# Mutating a minibinder against a DUF1858 protein

The target is a DUF1858 domain-containing protein from Bacillota.

Target sequence: MAKVTSEMIIADVLKIDRGTIAIFMNNGMHCIGCPSSSGESIADACSIHGIDPEKLVRELNEYLATKE

Starting binder: GDDDDDDDPAVELLLRFWESQIDDIIRALDSGDSGDVAYAFATLRSILIILYEVLGAPRAFTRFVRKFVSRARNSSAVREFLYIAADIVRRNQ

The two are predicted to dock like this:
């Protein structure tokens, strides 16, 4: 299972497992479809939206570990 | 493989959120401000790319297209939107 980092593009993370959608939204990233989202990193999106990127990445990785 | 045949709650969650944004997007398209209009079309393009290319969800893609067209009143905005949607489908064939 790939390990998610804050430098990864959000769209690429969505491709890993669709369940990551809920994790993004629960962390306040409701506009995944913002103009930059198809090419935007987790870090950049978190900076723009005031979201804690370390918390989001931790939750993404915890979720993806359960999919093994 | 091809998840289009499955009812996918994760895709449904995101699709419902984007559908809730349609009226705001339309207001931006109708605003007369070139920056707001450009941002609105870029948002629509991102939504369509994620649905069609990233998630591989052509049913969700089609549902979003139909809902936007049903709500939008600006015919030139609808034509540009449909051009964007068609281009995404063509480049993935």
């Amino acid at each position: 299972m790939a390990k998610v980092t804050s430098e990864m593009i959000i769209a690429d993370v969505l491709k890993i497992d669709r369940g990551t959608i809920a994790i993004f939204m629960n962390n306040g990233m409701h506009c995944i479809g913002c103009p930059s989202s198809s090419g935007e990193s987790i870090a950049d999106a978190c900076s723009i939206h005031g979201i804690d990127p370390e918390k989001l990445v931790r939750e993404l990785n915890e979720y993806l570990a359960t999919k093994e | 493989g091809d998840d289009d045949d499955d009812d996918d709650p994760a895709v449904e969650l995101l699709l419902r959120f984007w559908e809730s944004q349609i009226d705001d997007i339309i207001r931006a398209l109708d605003s007369g401000d070139s920056g707001d209009v450009a941002y609105a079309f870029a948002t629509l393009r991102s939504i369509l790319i994620i649905l069609y290319e990233v998630l591989g969800a052509p049913r969700a893609f089609t549902r979003f297209v139909r809902k936007f067209v049903s709500r939008a009143r600006n015919s030139s905005a609808v034509r540009e939107f449909l051009y964007i949607a068609a281009d995404i489908v063509r480049r993935n064939q």

Every structure and binding effect described here comes from computation, and none has been measured.

## The target's Arg18 and the loop around its Pro35

What happens when the binder takes V11K in helix 1 and G56D in a loop?

Prediction: The mutant underperforms the starting design in silico, so the start remains the incumbent, the best design so far. Binder Val11 rests against target Arg18, which binder Gly56 only grazes. Afterwards the binder cannot be placed reliably. Lysine may repel the arginine, but either mutation could be responsible.

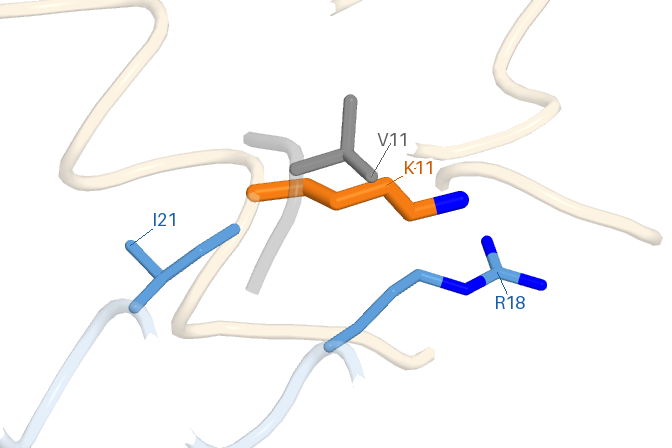
V11K beside target Arg18 and Ile21, with the old side chain gray, the new one orange and target residues blue. Only one of the repeated predictions is pictured each time, with dashes for its possible hydrogen bonds; the text follows the consensus of the predictions, so the two can differ.

What about A10N and Q21R, both in binder helix 1?

Prediction: Predicted affinity is higher, and this mutant becomes the incumbent. Binder Asn10 lies against target Arg18 and Ile21, as the alanine did, while binder position 21 has no lasting contact before or after. Elsewhere, binder Trp18 now reaches target Cys31 and binder Val54 reaches target Leu14, suggesting a closer overall fit.

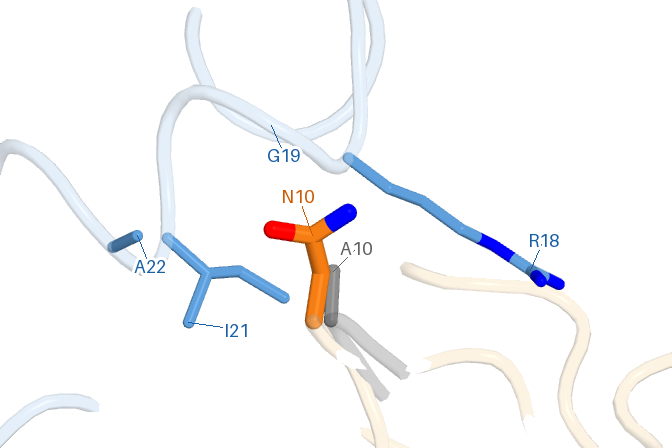
A10N with target Arg18, Gly19, Ile21 and Ala22.

How does the binder fare with L13V in helix 1 and T43Y in helix 2?

Prediction: The pair is predicted to be harmful and is dropped. Binder Leu13 covers target Ala22 and Met25, whereas the shorter valine just brushes Met25. Binder Tyr43 keeps threonine's contact with target Pro35 and adds Gly33 and Cys34, but binder Trp18 loses target Cys31. The lost nonpolar packing may outweigh what tyrosine adds.

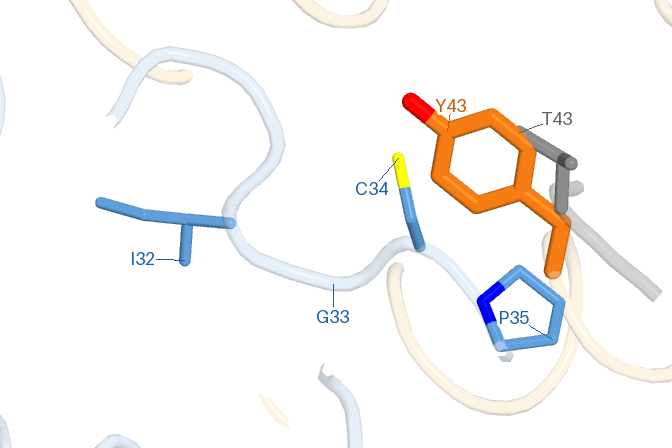
T43Y beside target Ile32, Gly33, Cys34 and Pro35.

Suppose the binder carries L13R, with L55G in helix 2?

Prediction: Predicted affinity is far lower than the incumbent's, and no dependable complex emerges. Binder Leu13 had covered target Ala22 and Met25, while binder Leu55 touched target Ile21 and hydrogen-bonded through its backbone to target Arg18. Arginine brings charge to a nonpolar patch, and glycine removes a side chain and can loosen a helix. Either could explain the loss.

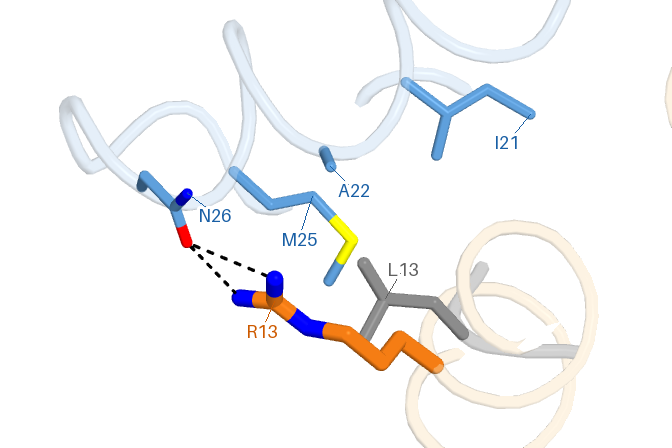
L13R with target Ile21, Ala22, Met25 and Asn26.

What do Y39S and S46L do in binder helix 2?

Prediction: They underperform in silico, and the incumbent stays. Binder Tyr39 leans on target Pro35, a common pairing of rings, but serine hardly reaches it. Binder Leu46 still touches target Gly33, without the hydrogen bond serine made to its backbone. Binder Leu14 and Trp18 also lose target Ile32 and Cys31, respectively, so the hold on this loop appears looser.

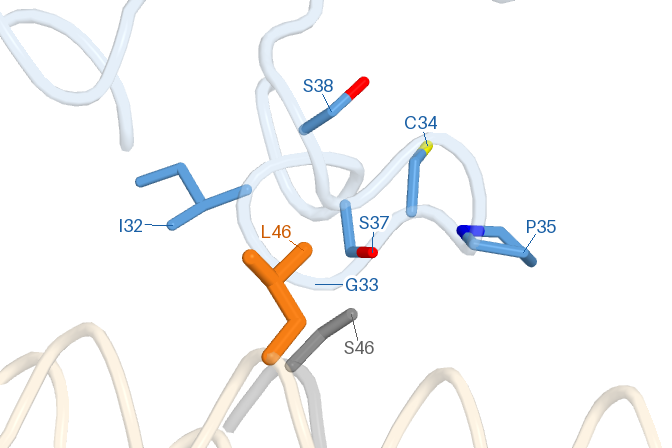
S46L near target Ile32, Gly33, Cys34, Pro35 and Ser37.

## The binder's N-terminal loop and first helix

Does D4Y, in the binder's acidic opening loop, make a difference?

Prediction: It is predicted to be harmless but no real gain, so it is not kept. Binder Asp4 only skims target Arg18, and tyrosine finds no stable partner, as might be expected at the fringe of an interface.

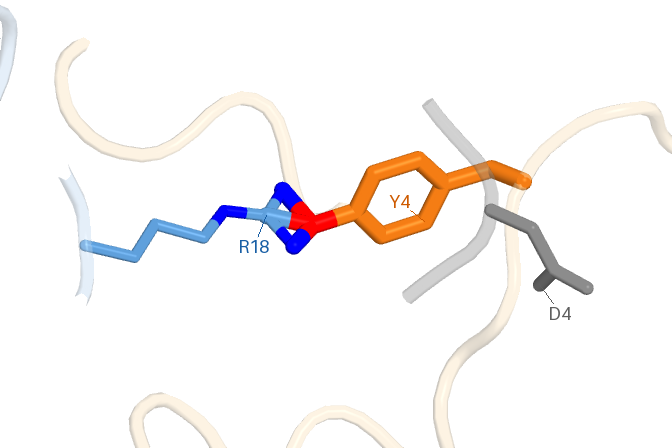
D4Y and target Arg18.

And E12R, alone in binder helix 1?

Prediction: This mutation is predicted to be helpful and joins the incumbent. Neither glutamate nor arginine holds a contact with the target here, so contacts do not explain the gain. Reversing a charge near the binder's run of aspartates might ease repulsion within the binder itself.

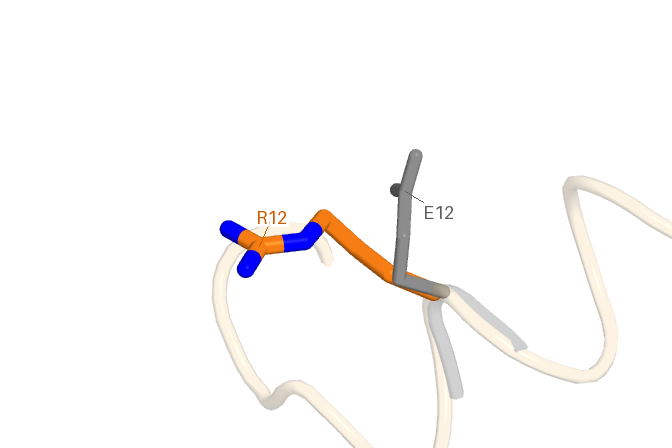
E12R, with no target residue near enough to draw.

What follows from N10L and W18T on the same helix?

Prediction: The mutant underperforms badly in silico and is discarded, its placement uncertain. In the incumbent, binder Asn10 meets target Arg18, Gly19 and Ile21. Binder Trp18 spreads over target Cys31, Ile32 and Gly33 and hydrogen-bonds to the Ile32 backbone. Threonine may be too short to reach that loop, or leucine may fit poorly in place of the polar amide.

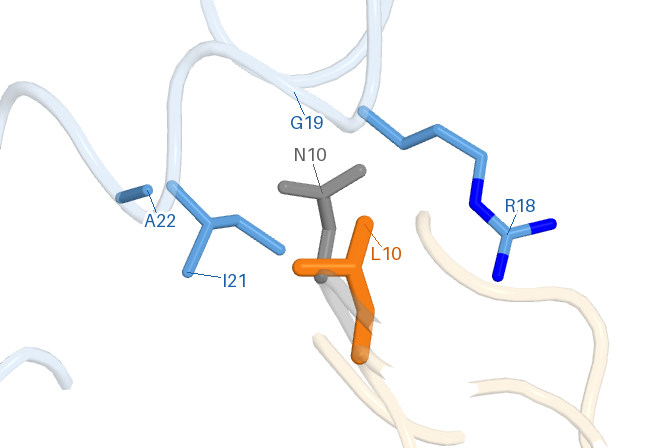
N10L with target Arg18, Gly19, Ile21 and Ala22.

What if two binder side chains shrink, through V11A in helix 1 and I47V in helix 2?

Prediction: Predicted affinity is much lower, and the incumbent stands. Binder Val11 sits against target Arg18, while binder Ile47 scarcely meets target Gly33. The mutant has no trustworthy binding arrangement. Alanine plausibly offers too little surface to the arginine's hydrocarbon stem, though its effect is not isolated.

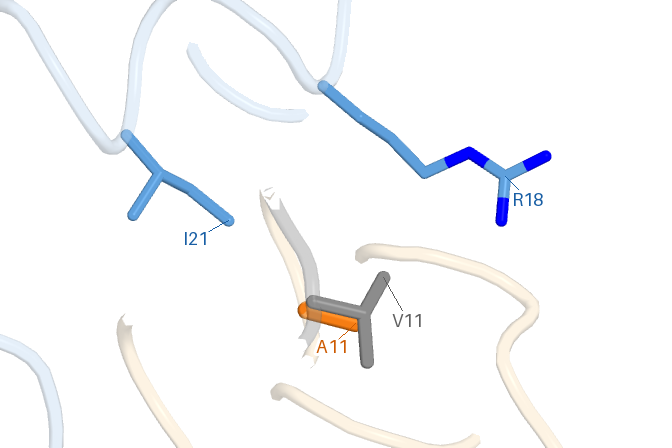
V11A near target Arg18 and Ile21.

How do the same positions respond to V11Y and I47L?

Prediction: This pair is predicted to be very harmful and is set aside. Binder Tyr11 keeps target Arg18 and adds Ile21, binder Leu47 settles on target Gly33, and binder Asp8 gains packing against Arg18. However, the backbones of binder Leu55 and Gly56 lose their hydrogen bonds to that arginine. Perhaps the ring displaces it, and the extra packing cannot compensate.

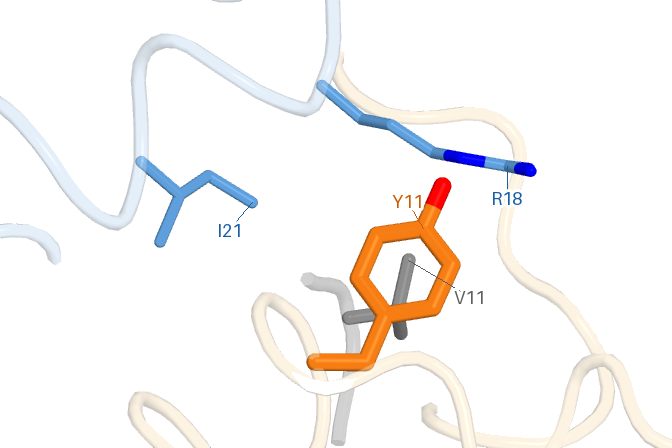
V11Y near target Arg18 and Ile21.

What comes of the neighboring binder mutations N10Q and V11A?

Prediction: The incumbent outperforms this mutant in silico by a wide margin. Binder Asn10 and Val11 both touch target Arg18, with Asn10 also meeting target Gly19 and Ile21. The mutant cannot be positioned with confidence. Lengthening one side chain while trimming the next may spoil the surface that supports the arginine.

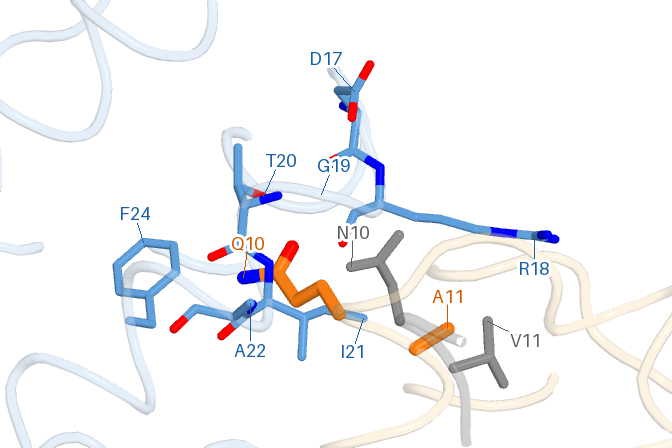
N10Q and V11A laid onto the earlier design's pose, with target residues including Arg18, Gly19 and Ile21.

What does V11W do on its own?

Prediction: Predicted affinity is far lower, so valine stays. The packing of binder Val11 on target Arg18 gives way to a complex too uncertain to interpret. Here a single mutation accounts for the loss, and the likely reason, consistent with the tyrosine mutant, is that a large ring does not fit.

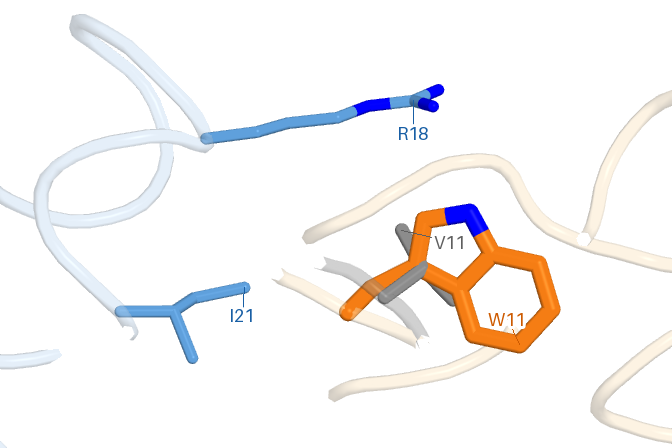
V11W near target Arg18 and Ile21.

Where do V11I and W18E leave the binder?

Prediction: The mutant outperforms the incumbent in silico and replaces it. Binder Ile11, branched like valine, stays against target Arg18. Binder Glu18 trades tryptophan's broad packing and its bond to target Ile32 for a hydrogen bond to the target's Gly33 backbone. Binder Leu14, Ile47 and Leu55 gain contacts with target Ile21, Gly33 and Leu14, respectively, while binder Ser46 stops packing against Gly33. The helices may sit better, but neither mutation can take sole credit.

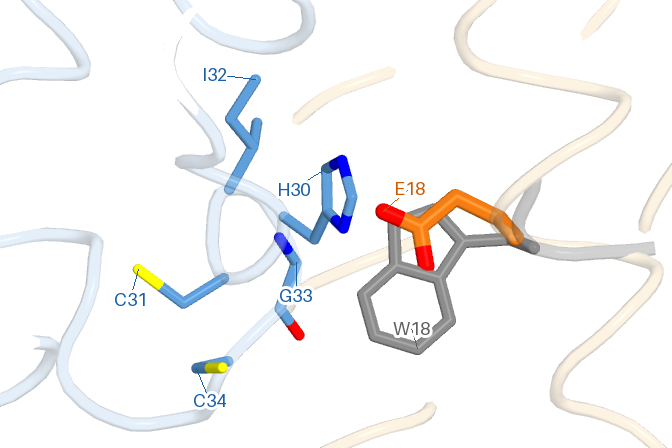
W18E beside the target loop from His30 to Cys34.

## Both binder helices and the acidic loop

What is the effect of combining N10L in helix 1 with T43Y in helix 2?

Prediction: The combination is predicted to be severely harmful and is not carried forward. Binder Asn10 had touched target Arg18, and binder Thr43 target Pro35; no reliable arrangement is found afterwards. Both mutations appeared in earlier losing pairs, but neither has been tried alone, so their shares remain unknown.

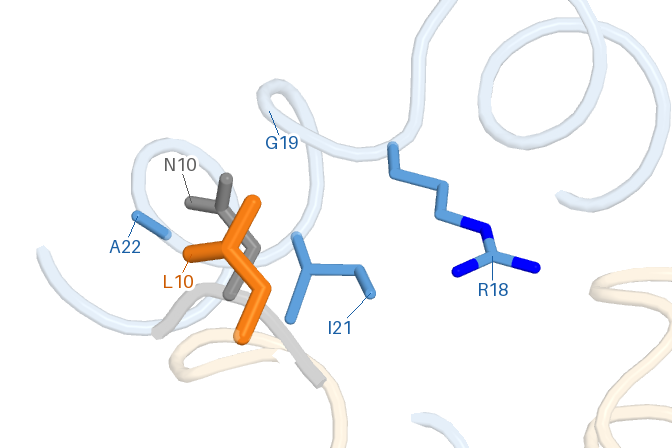
N10L beside target Arg18, Gly19, Ile21 and Ala22.

How about D8V in the binder's loop, with A42G in helix 2?

Prediction: In silico, the mutant greatly underperforms the incumbent, and its position on the target is unresolved. Binder Asp8 forms a salt bridge with target Arg18, which valine cannot do. Binder Ala42 sets its methyl group against target Pro35, and glycine has none to offer. Either loss could matter.

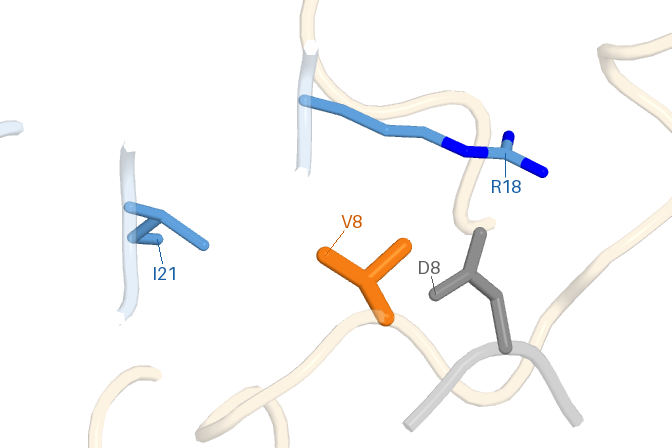
D8V with target Arg18 and Ile21.

What happens with E18Q in binder helix 1 and L51F in helix 2?

Prediction: Predicted affinity is higher, and both mutations are kept. The hydrogen bond from binder position 18 moves from the backbone of target Gly33 to that of Ile32, and binder Ser46 again rests on Gly33. Unlike charged glutamate, glutamine can donate a hydrogen bond, which may suit this loop. Binder position 51 has no persistent target contact either way, though phenylalanine could contribute through the fold.

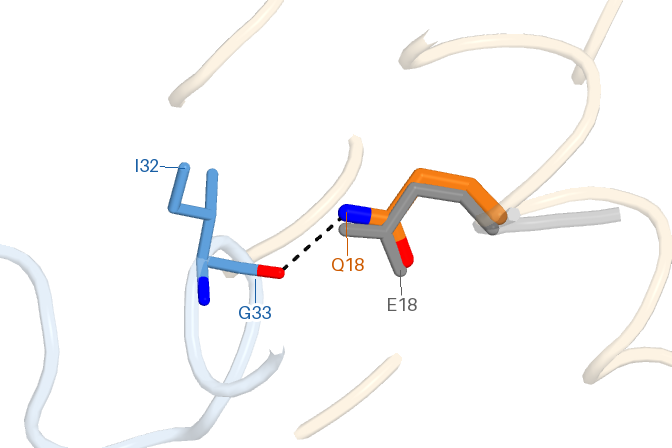
E18Q with target Ile32 and Gly33.

## The whole interface

The best design carries A10N, V11I, E12R, W18Q, Q21R and L51F. It far outperforms the start in silico, and its interface is predicted with confidence.

Final binder: GDDDDDDDPNIRLLLRFQESRIDDIIRALDSGDSGDVAYAFATLRSILIIFYEVLGAPRAFTRFVRKFVSRARNSSAVREFLYIAADIVRRNQ

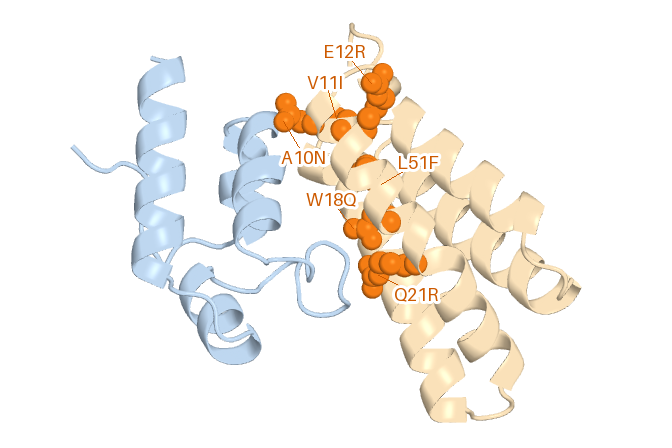
The final complex, with the target pale blue, the binder pale orange and side chains that differ from the start as orange spheres.

What does this target want from a binder? The predictions favor surrounding target Arg18 with salt bridges from binder Asp3 and Asp8, packing from Asn10 and a branched valine or isoleucine at binder position 11, and a backbone hydrogen bond from binder Leu55. They also favor nonpolar cover from binder Leu13, Leu14, Phe17, Ile50, Val54 and Leu55 over the patch that includes target Leu14, Ile21, Met25 and Ile32. Along the target's loop, they favor hydrogen bonds to its backbone from binder Gln18 and Ser46, with binder Tyr39 and Ala42 against target Pro35. Away from the contacts, arginine is preferred to glutamate at binder position 12.

The clearest thing to avoid is tryptophan at binder position 11. With less certainty, because these mutations came in pairs, the predictions also disfavor alanine, lysine or tyrosine there, leucine or glutamine at binder position 10, tyrosine at 43, and giving up the binder's Asp8 charge, Ser46 hydroxyl or packing from Leu13, Tyr39, Ala42 and Leu55.